# Tuning a minibinder against a PKD domain-containing protein

The target is a PKD domain-containing protein from an Actinomycetes bacterium, possibly just one domain of it.

Target sequence: MLRSPDDIARTARDSFIELLPRAQPSYQPANGALVNLPAIFAANEPTEVGPIYRTLSGYRVRITASAQWRWRFGDGQSLVTASPGGRYPNTSVRHTYLNARSRTVRLTTSWTGEFSVDGQGPFLIAGGPIRLGSSLAVKVRPATAQLIASN

Starting minibinder, 65 residues: MKEKEFKVEIIFENGEPVIVLGVKIGDHNYLYKLNPGSYSKEDLEEVKEIVSDELIKQVLDQLGV

Predicted structure:
Amino acid sequence: MLRSPDDIARTARDSFIELLPRAQPSYQPANGALVNLPAIFAANEPTEVGPIYRTLSGYRVRITASAQWRWRFGDGQSLVTASPGGRYPNTSVRHTYLNARSRTVRLTTSWTGEFSVDGQGPFLIAGGPIRLGSSLAVKVRPATAQLIASN
Amino acid sequence: MKEKEFKVEIIFENGEPVIVLGVKIGDHNYLYKLNPGSYSKEDLEEVKEIVSDELIKQVLDQLGV
């Protein structure tokens, strides 16, 4: 007979927290975002981590975690994504700044943990998501396309 | 009815790489320049790939097409 999932979920939380990576956010173009043109962002972390295996109360427990991202771009705009973004050609996380001011982007990664017990599950790990913050300095440069010839 | 053609390239001006966008609409040709400054050619290739679609859109909007 399986132990109560709630009982194991509480003890699995510490193992879940130990599994979690830290974001190392980055952006393109690398030498500065251009005003009125898109910049592309990456959290540089996986969407899922694990599995890891632990013995908890005599049972074999398989633990995984999955992520969601909130991007605060420093200009009053924000975005929630299921993708960590990436480098070009991955444009799934992009933002366009309207003035040439240095910005701090603040990224919150929300990790939700799941476990299974001897192949039964998945069940949610107790205590709700773990939210981890990171930040990224973004240079924003002026740029204007100029008509230089026509006929 | 008029065909539109676009070409985004990097050229060198006075030893410095710049992005140019050529636009042809019917018999009319337009040449635009984007010079963000302080980029190597390699870095500017990255800029070109990231921004070309939006740059084209903005130029077409300026031209009223």

The site combines the target's C-terminal stretch, Arg141 to Asn151, with a patch spanning Gln28 to Ile40 and a loop bearing Arg87 and Tyr88. The binder's third strand pairs with a strand in that terminal stretch, while its first helix covers the patch and loop.

All structures and binding outcomes here are computer predictions, not measurements. Each variant is made from the parent, the best design so far, and its mutations carry forward only if it improves on that parent.

## His28Thr + Tyr32Leu

Is this variant predicted to bind more strongly or weakly than the parent?

Result: Far more weakly.

In the parent's strand, His28 hydrogen-bonds to the backbone of target Asn151, and Tyr32 lies against target Ala145, Gln146 and Leu147. The variant has no reliable bound structure. Smaller side chains may fall short of these partners, but neither mutation is tested alone.

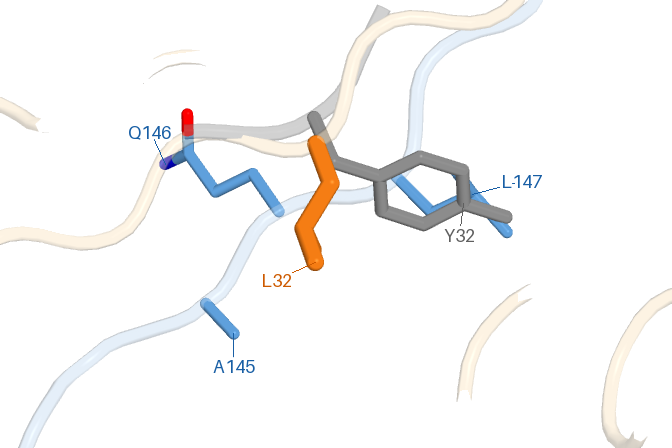
Tyr32Leu, with the old side chain gray, the new one orange, and target Ala145, Gln146 and Leu147 blue. Throughout, dashed lines are the polar contacts of just the one model drawn; the discussion ignores those that don't recur across predictions.

## Lys33Arg

Is predicted binding preserved, improved or reduced following Lys33Arg?

Result: Preserved, so the parent stays.

Arginine keeps this strand position's backbone bond to target Gln146 and its contact with target Ile148. One long, positive side chain apparently substitutes for another, despite some shifted contacts elsewhere.

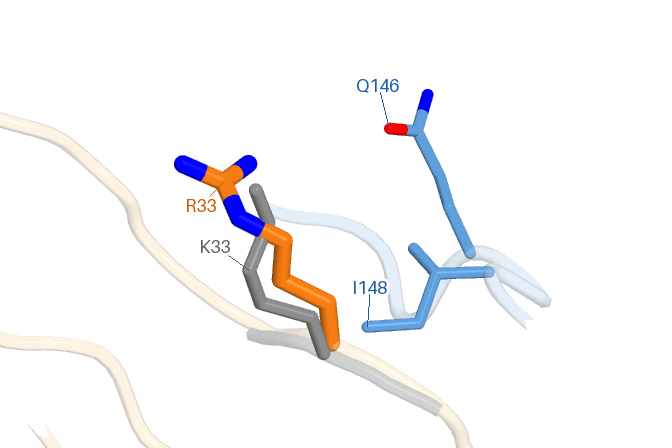
Lys33Arg beside target Gln146 and Ile148.

## Asn29Gln + Leu34Phe

Would you regret ordering this pair?

Result: Probably; predicted binding gets much worse.

On the parent's strand, Asn29 hydrogen-bonds to target Asn151 through backbone and side chain, while Leu34 touches target Ala143 and Thr144. The variant cannot be placed with confidence. Either larger residue might disturb the strand pairing.

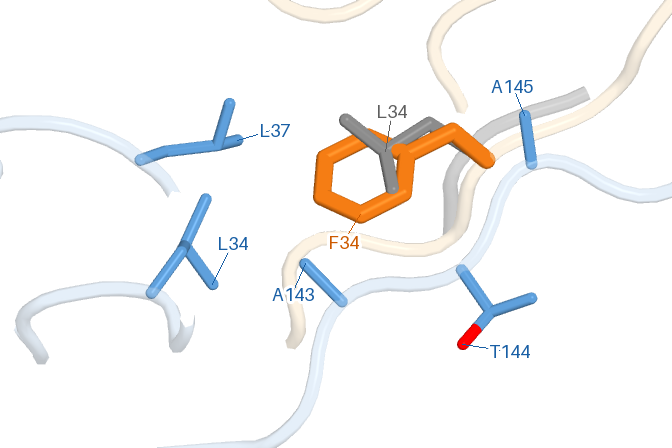
Binder Leu34Phe near target Leu34, Leu37, Ala143 and Thr144.

## Glu46Tyr

Is modelled binding preserved in the Glu46Tyr variant?

Result: No, it is reduced.

The helix's glutamate hydrogen-bonds to target Gln28 and the Ala30 backbone, and forms a salt bridge with target Arg87. Tyrosine instead rests against target Gln28, Pro29, Ile40 and Tyr88 and bonds to the Pro38 backbone. Binder Ile50 and Val51 also lose contacts, so the ring may gain its place at its neighbours' expense.

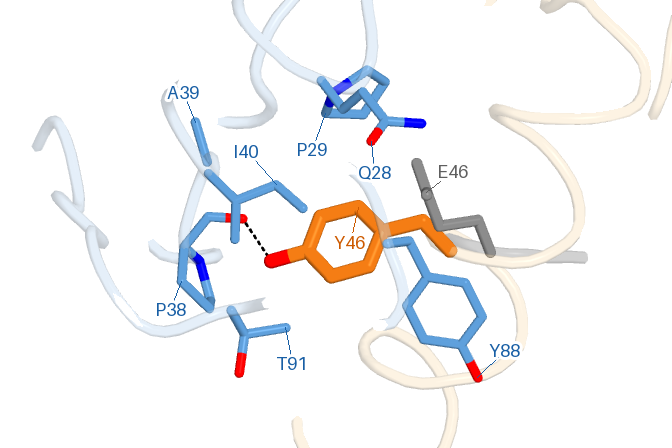
Glu46Tyr among target Gln28, Pro29, Ile40 and Tyr88, with the old binder laid onto the new pose.

## Tyr32Phe + Leu55Tyr

Are these mutations likely to make the binder stickier?

Result: No, it is predicted to be far less sticky.

Binder position 32 loses its hydroxyl, while helix residue Leu55, which only grazes target Leu37 and Ala145, gains bulk. No dependable complex emerges, and either change could be responsible.

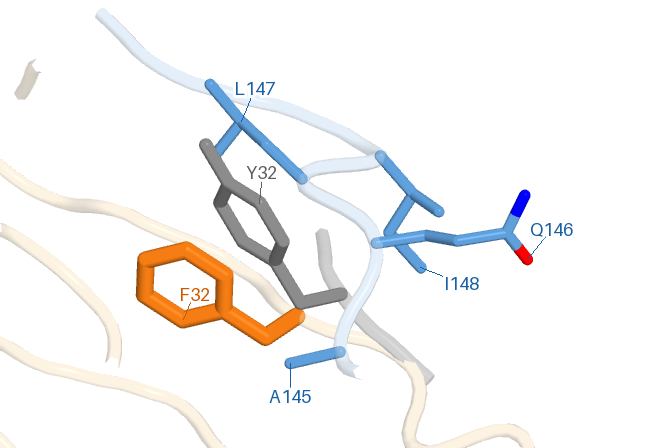
Tyr32Phe beside target Ala145 to Ile148.

## Leu31Tyr

Is Leu31Tyr a stronger or weaker binder than the parent?

Result: Much weaker, by prediction.

Binder Leu31 sits mid-strand, making backbone bonds to target Ile148 and Ala149 and leaning on the Ile148 side chain. With tyrosine, the binding arrangement is uncertain, suggesting that the ring fits poorly here.

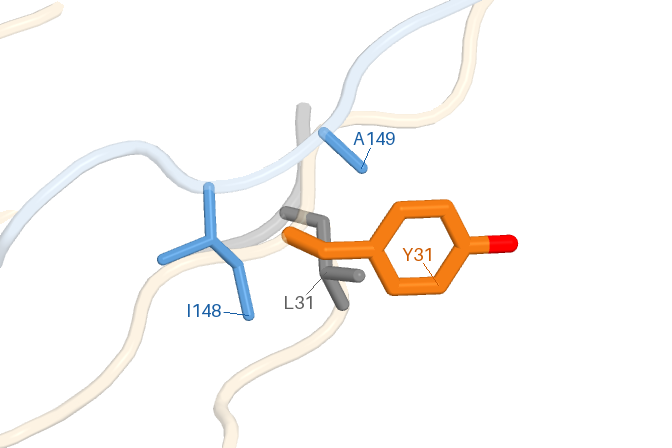
Leu31Tyr beside target Ile148 and Ala149.

## Leu31Ala + Glu49Gln

Does this pair preserve, improve or reduce computed binding?

Result: It reduces it.

Alanine keeps the backbone bond to target Ile148 but loses the side-chain contact and the bond to target Ala149. On the helix, Gln49 still touches target Tyr88 without glutamate's hydrogen bond. Alanine may be too small to brace the strand, though the effects cannot be separated.

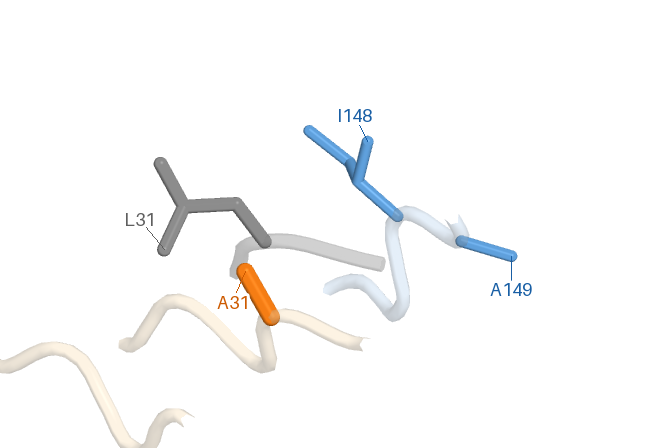
Leu31Ala opposite target Ile148 and Ala149.

## Leu31Phe

Is Leu31Phe an order you would regret?

Result: Probably; expected binding falls sharply.

Phenylalanine is hydrophobic like leucine, yet gives no convincing complex. Tyrosine's hydroxyl was therefore probably not the main problem: the spot beside target Ile148 seems to prefer leucine's size and shape.

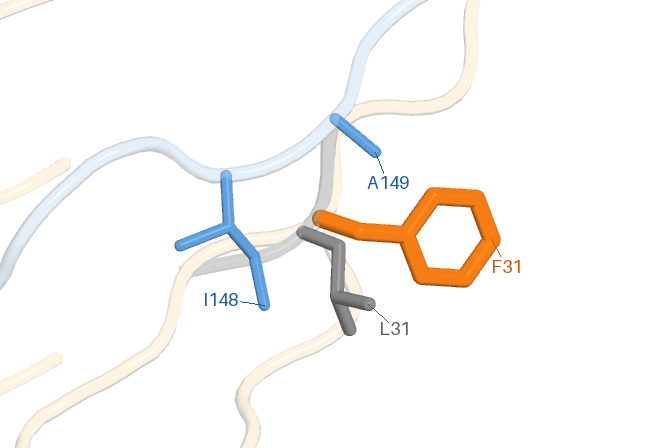
Leu31Phe near target Ile148 and Ala149, with the variant laid onto the parent's pose.

## Leu31Met + Glu54Ile

Does predicted binding hold up in this variant?

Result: No, it is greatly reduced.

Methionine replaces the branched side chain beside target Ile148, and isoleucine replaces a helix glutamate lying against target Leu37 and Pro38. Without a trustworthy bound structure, the contacts cannot say which matters.

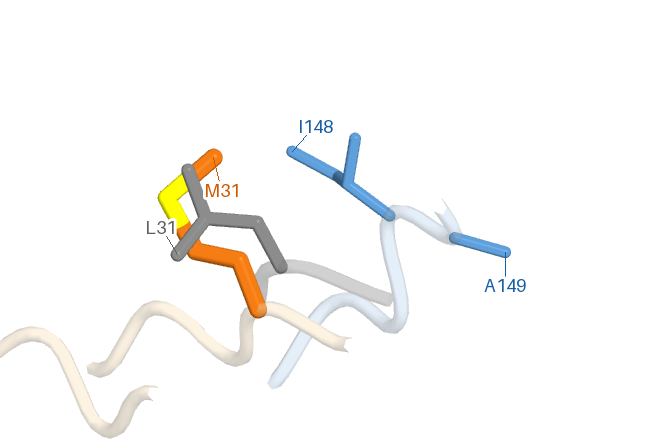
Leu31Met beside target Ile148 and Ala149.

## Tyr32Lys + Asp43Leu

Should you expect a stickier binder from this pair?

Result: No, expect a far less sticky one.

Lysine puts a charge where the binder's ring covers target Ala145 to Leu147, and leucine removes one from a helix position that just brushes target Asn31. The complex becomes uncertain. Lost aromatic packing is a plausible but unisolated cause.

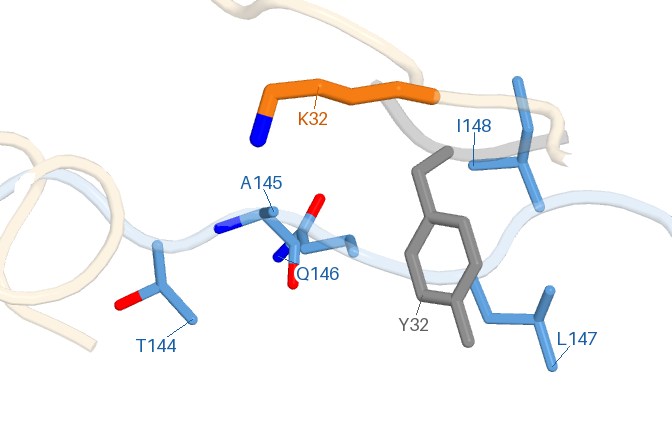
Tyr32Lys near target Thr144 to Ile148, with the variant laid onto the parent's pose.

## Glu49Leu + Leu55Phe

Is this variant's predicted binding stronger or weaker?

Result: Neither; it is about on par with the parent, which stays.

On the helix, Leu49 touches target Tyr88 without a hydrogen bond, and Phe55 reaches target Ala145. Binder Asn35 gains a backbone bond to target Thr144, while binder Tyr32 and Leu34 lose contacts nearby. Gains and losses may cancel.

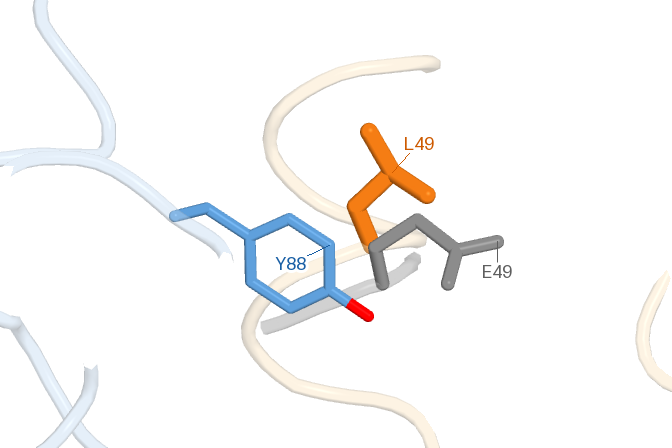
Glu49Leu beside target Tyr88.

## Tyr39Lys

Is modelled binding preserved, improved or reduced following Tyr39Lys?

Result: Improved, and this variant becomes the parent.

The loop tyrosine touches target Asn31 and hydrogen-bonds to the backbone of target Gly32. Lysine makes no lasting target contact, and some contacts elsewhere disappear too, so the contacts do not explain the gain.

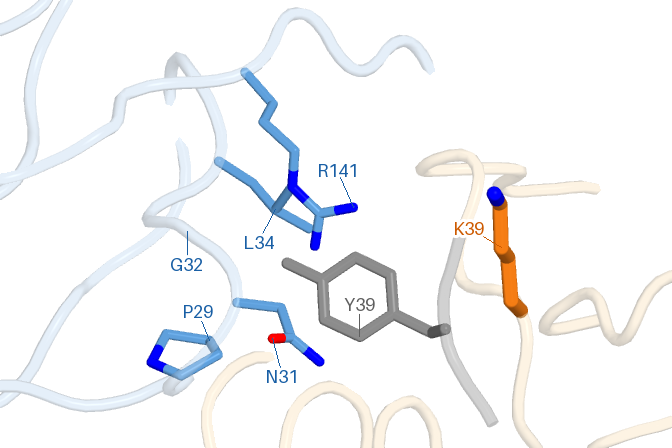
Tyr39Lys near target Asn31, Gly32 and Arg141.

## Lys33Arg + Pro36Ser

Would ordering this variant be cause for regret?

Result: Probably; computed binding is far worse.

In the parent's loop, Pro36 rests on target Leu34, and its backbone bonds to target Arg141. The variant finds no reliable placement. Since Lys33Arg alone is neutral in the earlier parent, suspicion falls on losing proline's rigidity, though the combination could also matter.

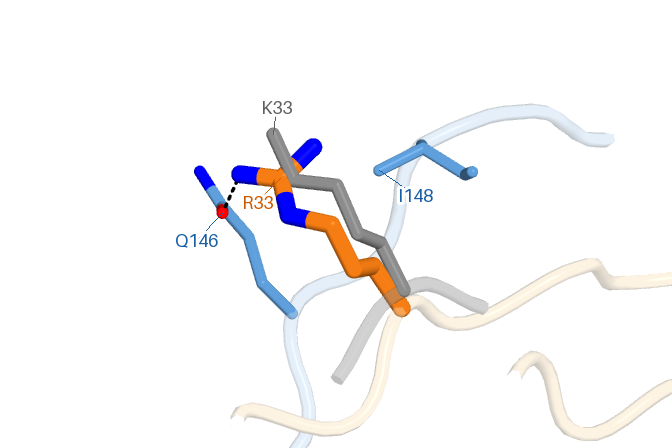
Lys33Arg opposite target Gln146 and Ile148.

## Asn29Glu + Val47Leu

Is predicted binding preserved with these mutations?

Result: No, it drops steeply.

Glutamate brings negative charge to the strand position bonded to target Asn151, and leucine enlarges the helix residue touching target Pro29. Either could explain why no credible complex forms.

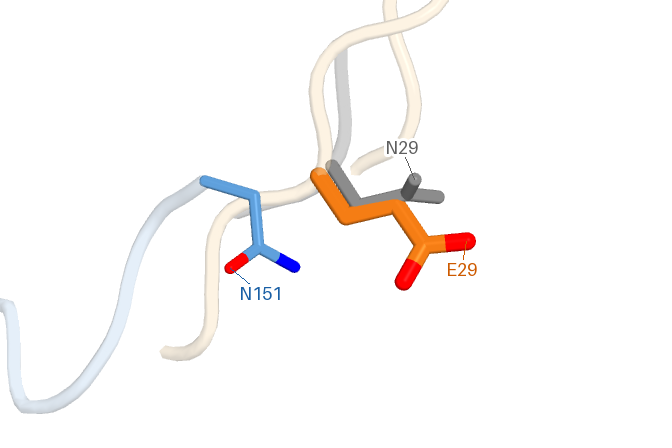
Asn29Glu beside target Asn151.

## Val47Ile

Is Val47Ile likely to make the binder stickier?

Result: No, the prediction is far less sticky.

Isoleucine touches target Pro29 just as valine does, so the contacts leave the loss unexplained. Perhaps this helix position has no room for another carbon, which would also fit the leucine variant.

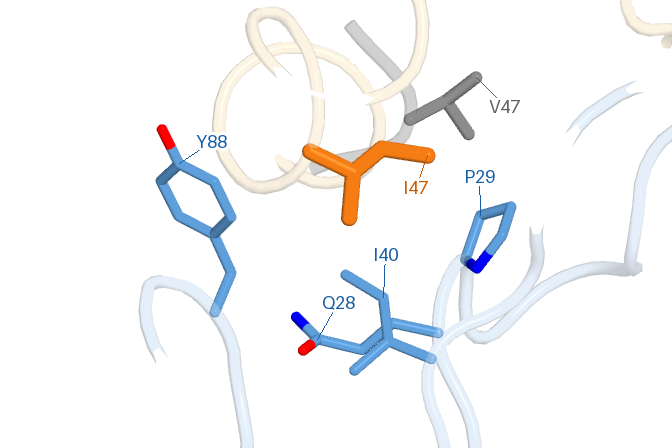
Val47Ile near target Gln28, Pro29 and Ile40, with the old binder laid onto the new pose.

## Leu31Asp + Val47Leu

Is this variant predicted to be a stronger or weaker binder?

Result: Far weaker.

Aspartate puts a charge beside hydrophobic target Ile148, and leucine again adds bulk near target Pro29. No bound arrangement is dependable. Both binder positions are sensitive to single mutations, so either may contribute.

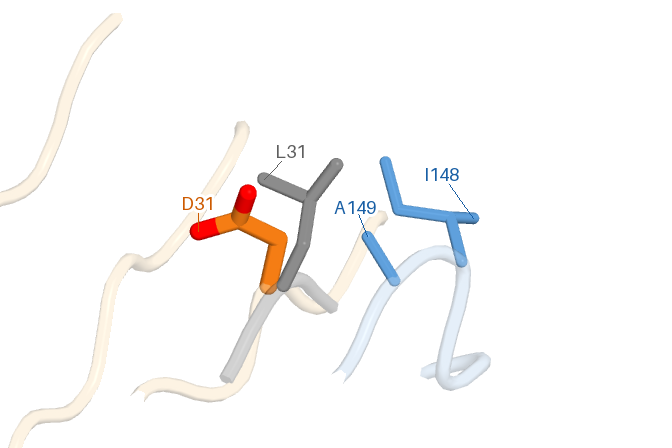
Leu31Asp beside target Ile148 and Ala149.

## Lys33Met + Glu49Met

Does this pair preserve, improve or reduce predicted binding?

Result: It improves it, and both mutations are kept.

Strand residue Met33 retains the backbone bond to target Gln146 and the contact with target Ile148, while helix residue Met49 stays against target Tyr88. Binder Leu34 gains contact with target Leu34. Uncharged, flexible side chains may suit these nonpolar surfaces, but neither methionine can be credited alone.

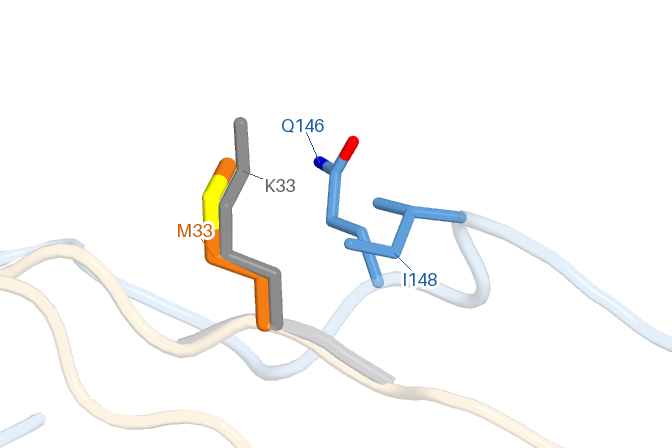
Lys33Met beside target Gln146 and Ile148.

## The best design: Lys33Met + Tyr39Lys + Glu49Met

This design has a confidently modelled interface and is predicted to bind far better than the start.

Final sequence: MKEKEFKVEIIFENGEPVIVLGVKIGDHNYLYMLNPGSKSKEDLEEVKMIVSDELIKQVLDQLGV

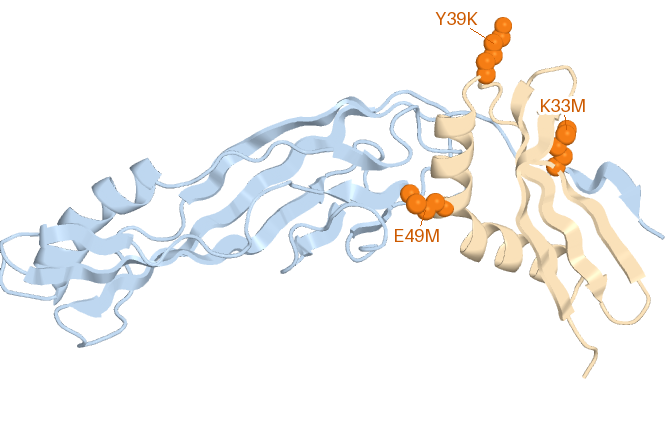
The final complex, with the target pale blue, the binder pale orange and the mutated side chains as orange spheres.

## What this target wants

The predictions favor a binder strand, positions 28 to 34, paired with target Gln146 to Asn151. Leucine is the preferred side chain at 31, where aromatic rings are very costly. His28, Asn29, Tyr32, Leu34 and loop residue Pro36 are worth keeping, although that evidence comes only from paired mutations.

On the binder's helix, they favor hydrogen-bonding Glu46 against target Gln28 and Ala30, and small Val47 against target Pro29. Binder Ile50 and Val51 supply further hydrophobic contact, as does Tyr30 on the strand, but none of these is varied.

The predicted gains come from lysine at binder position 39 and from methionines together at 33 and 49, facing target Ile148 and Tyr88. Avoid added bulk at binder positions 31, 46 and 47, and do not assume that more contacts mean better predicted binding.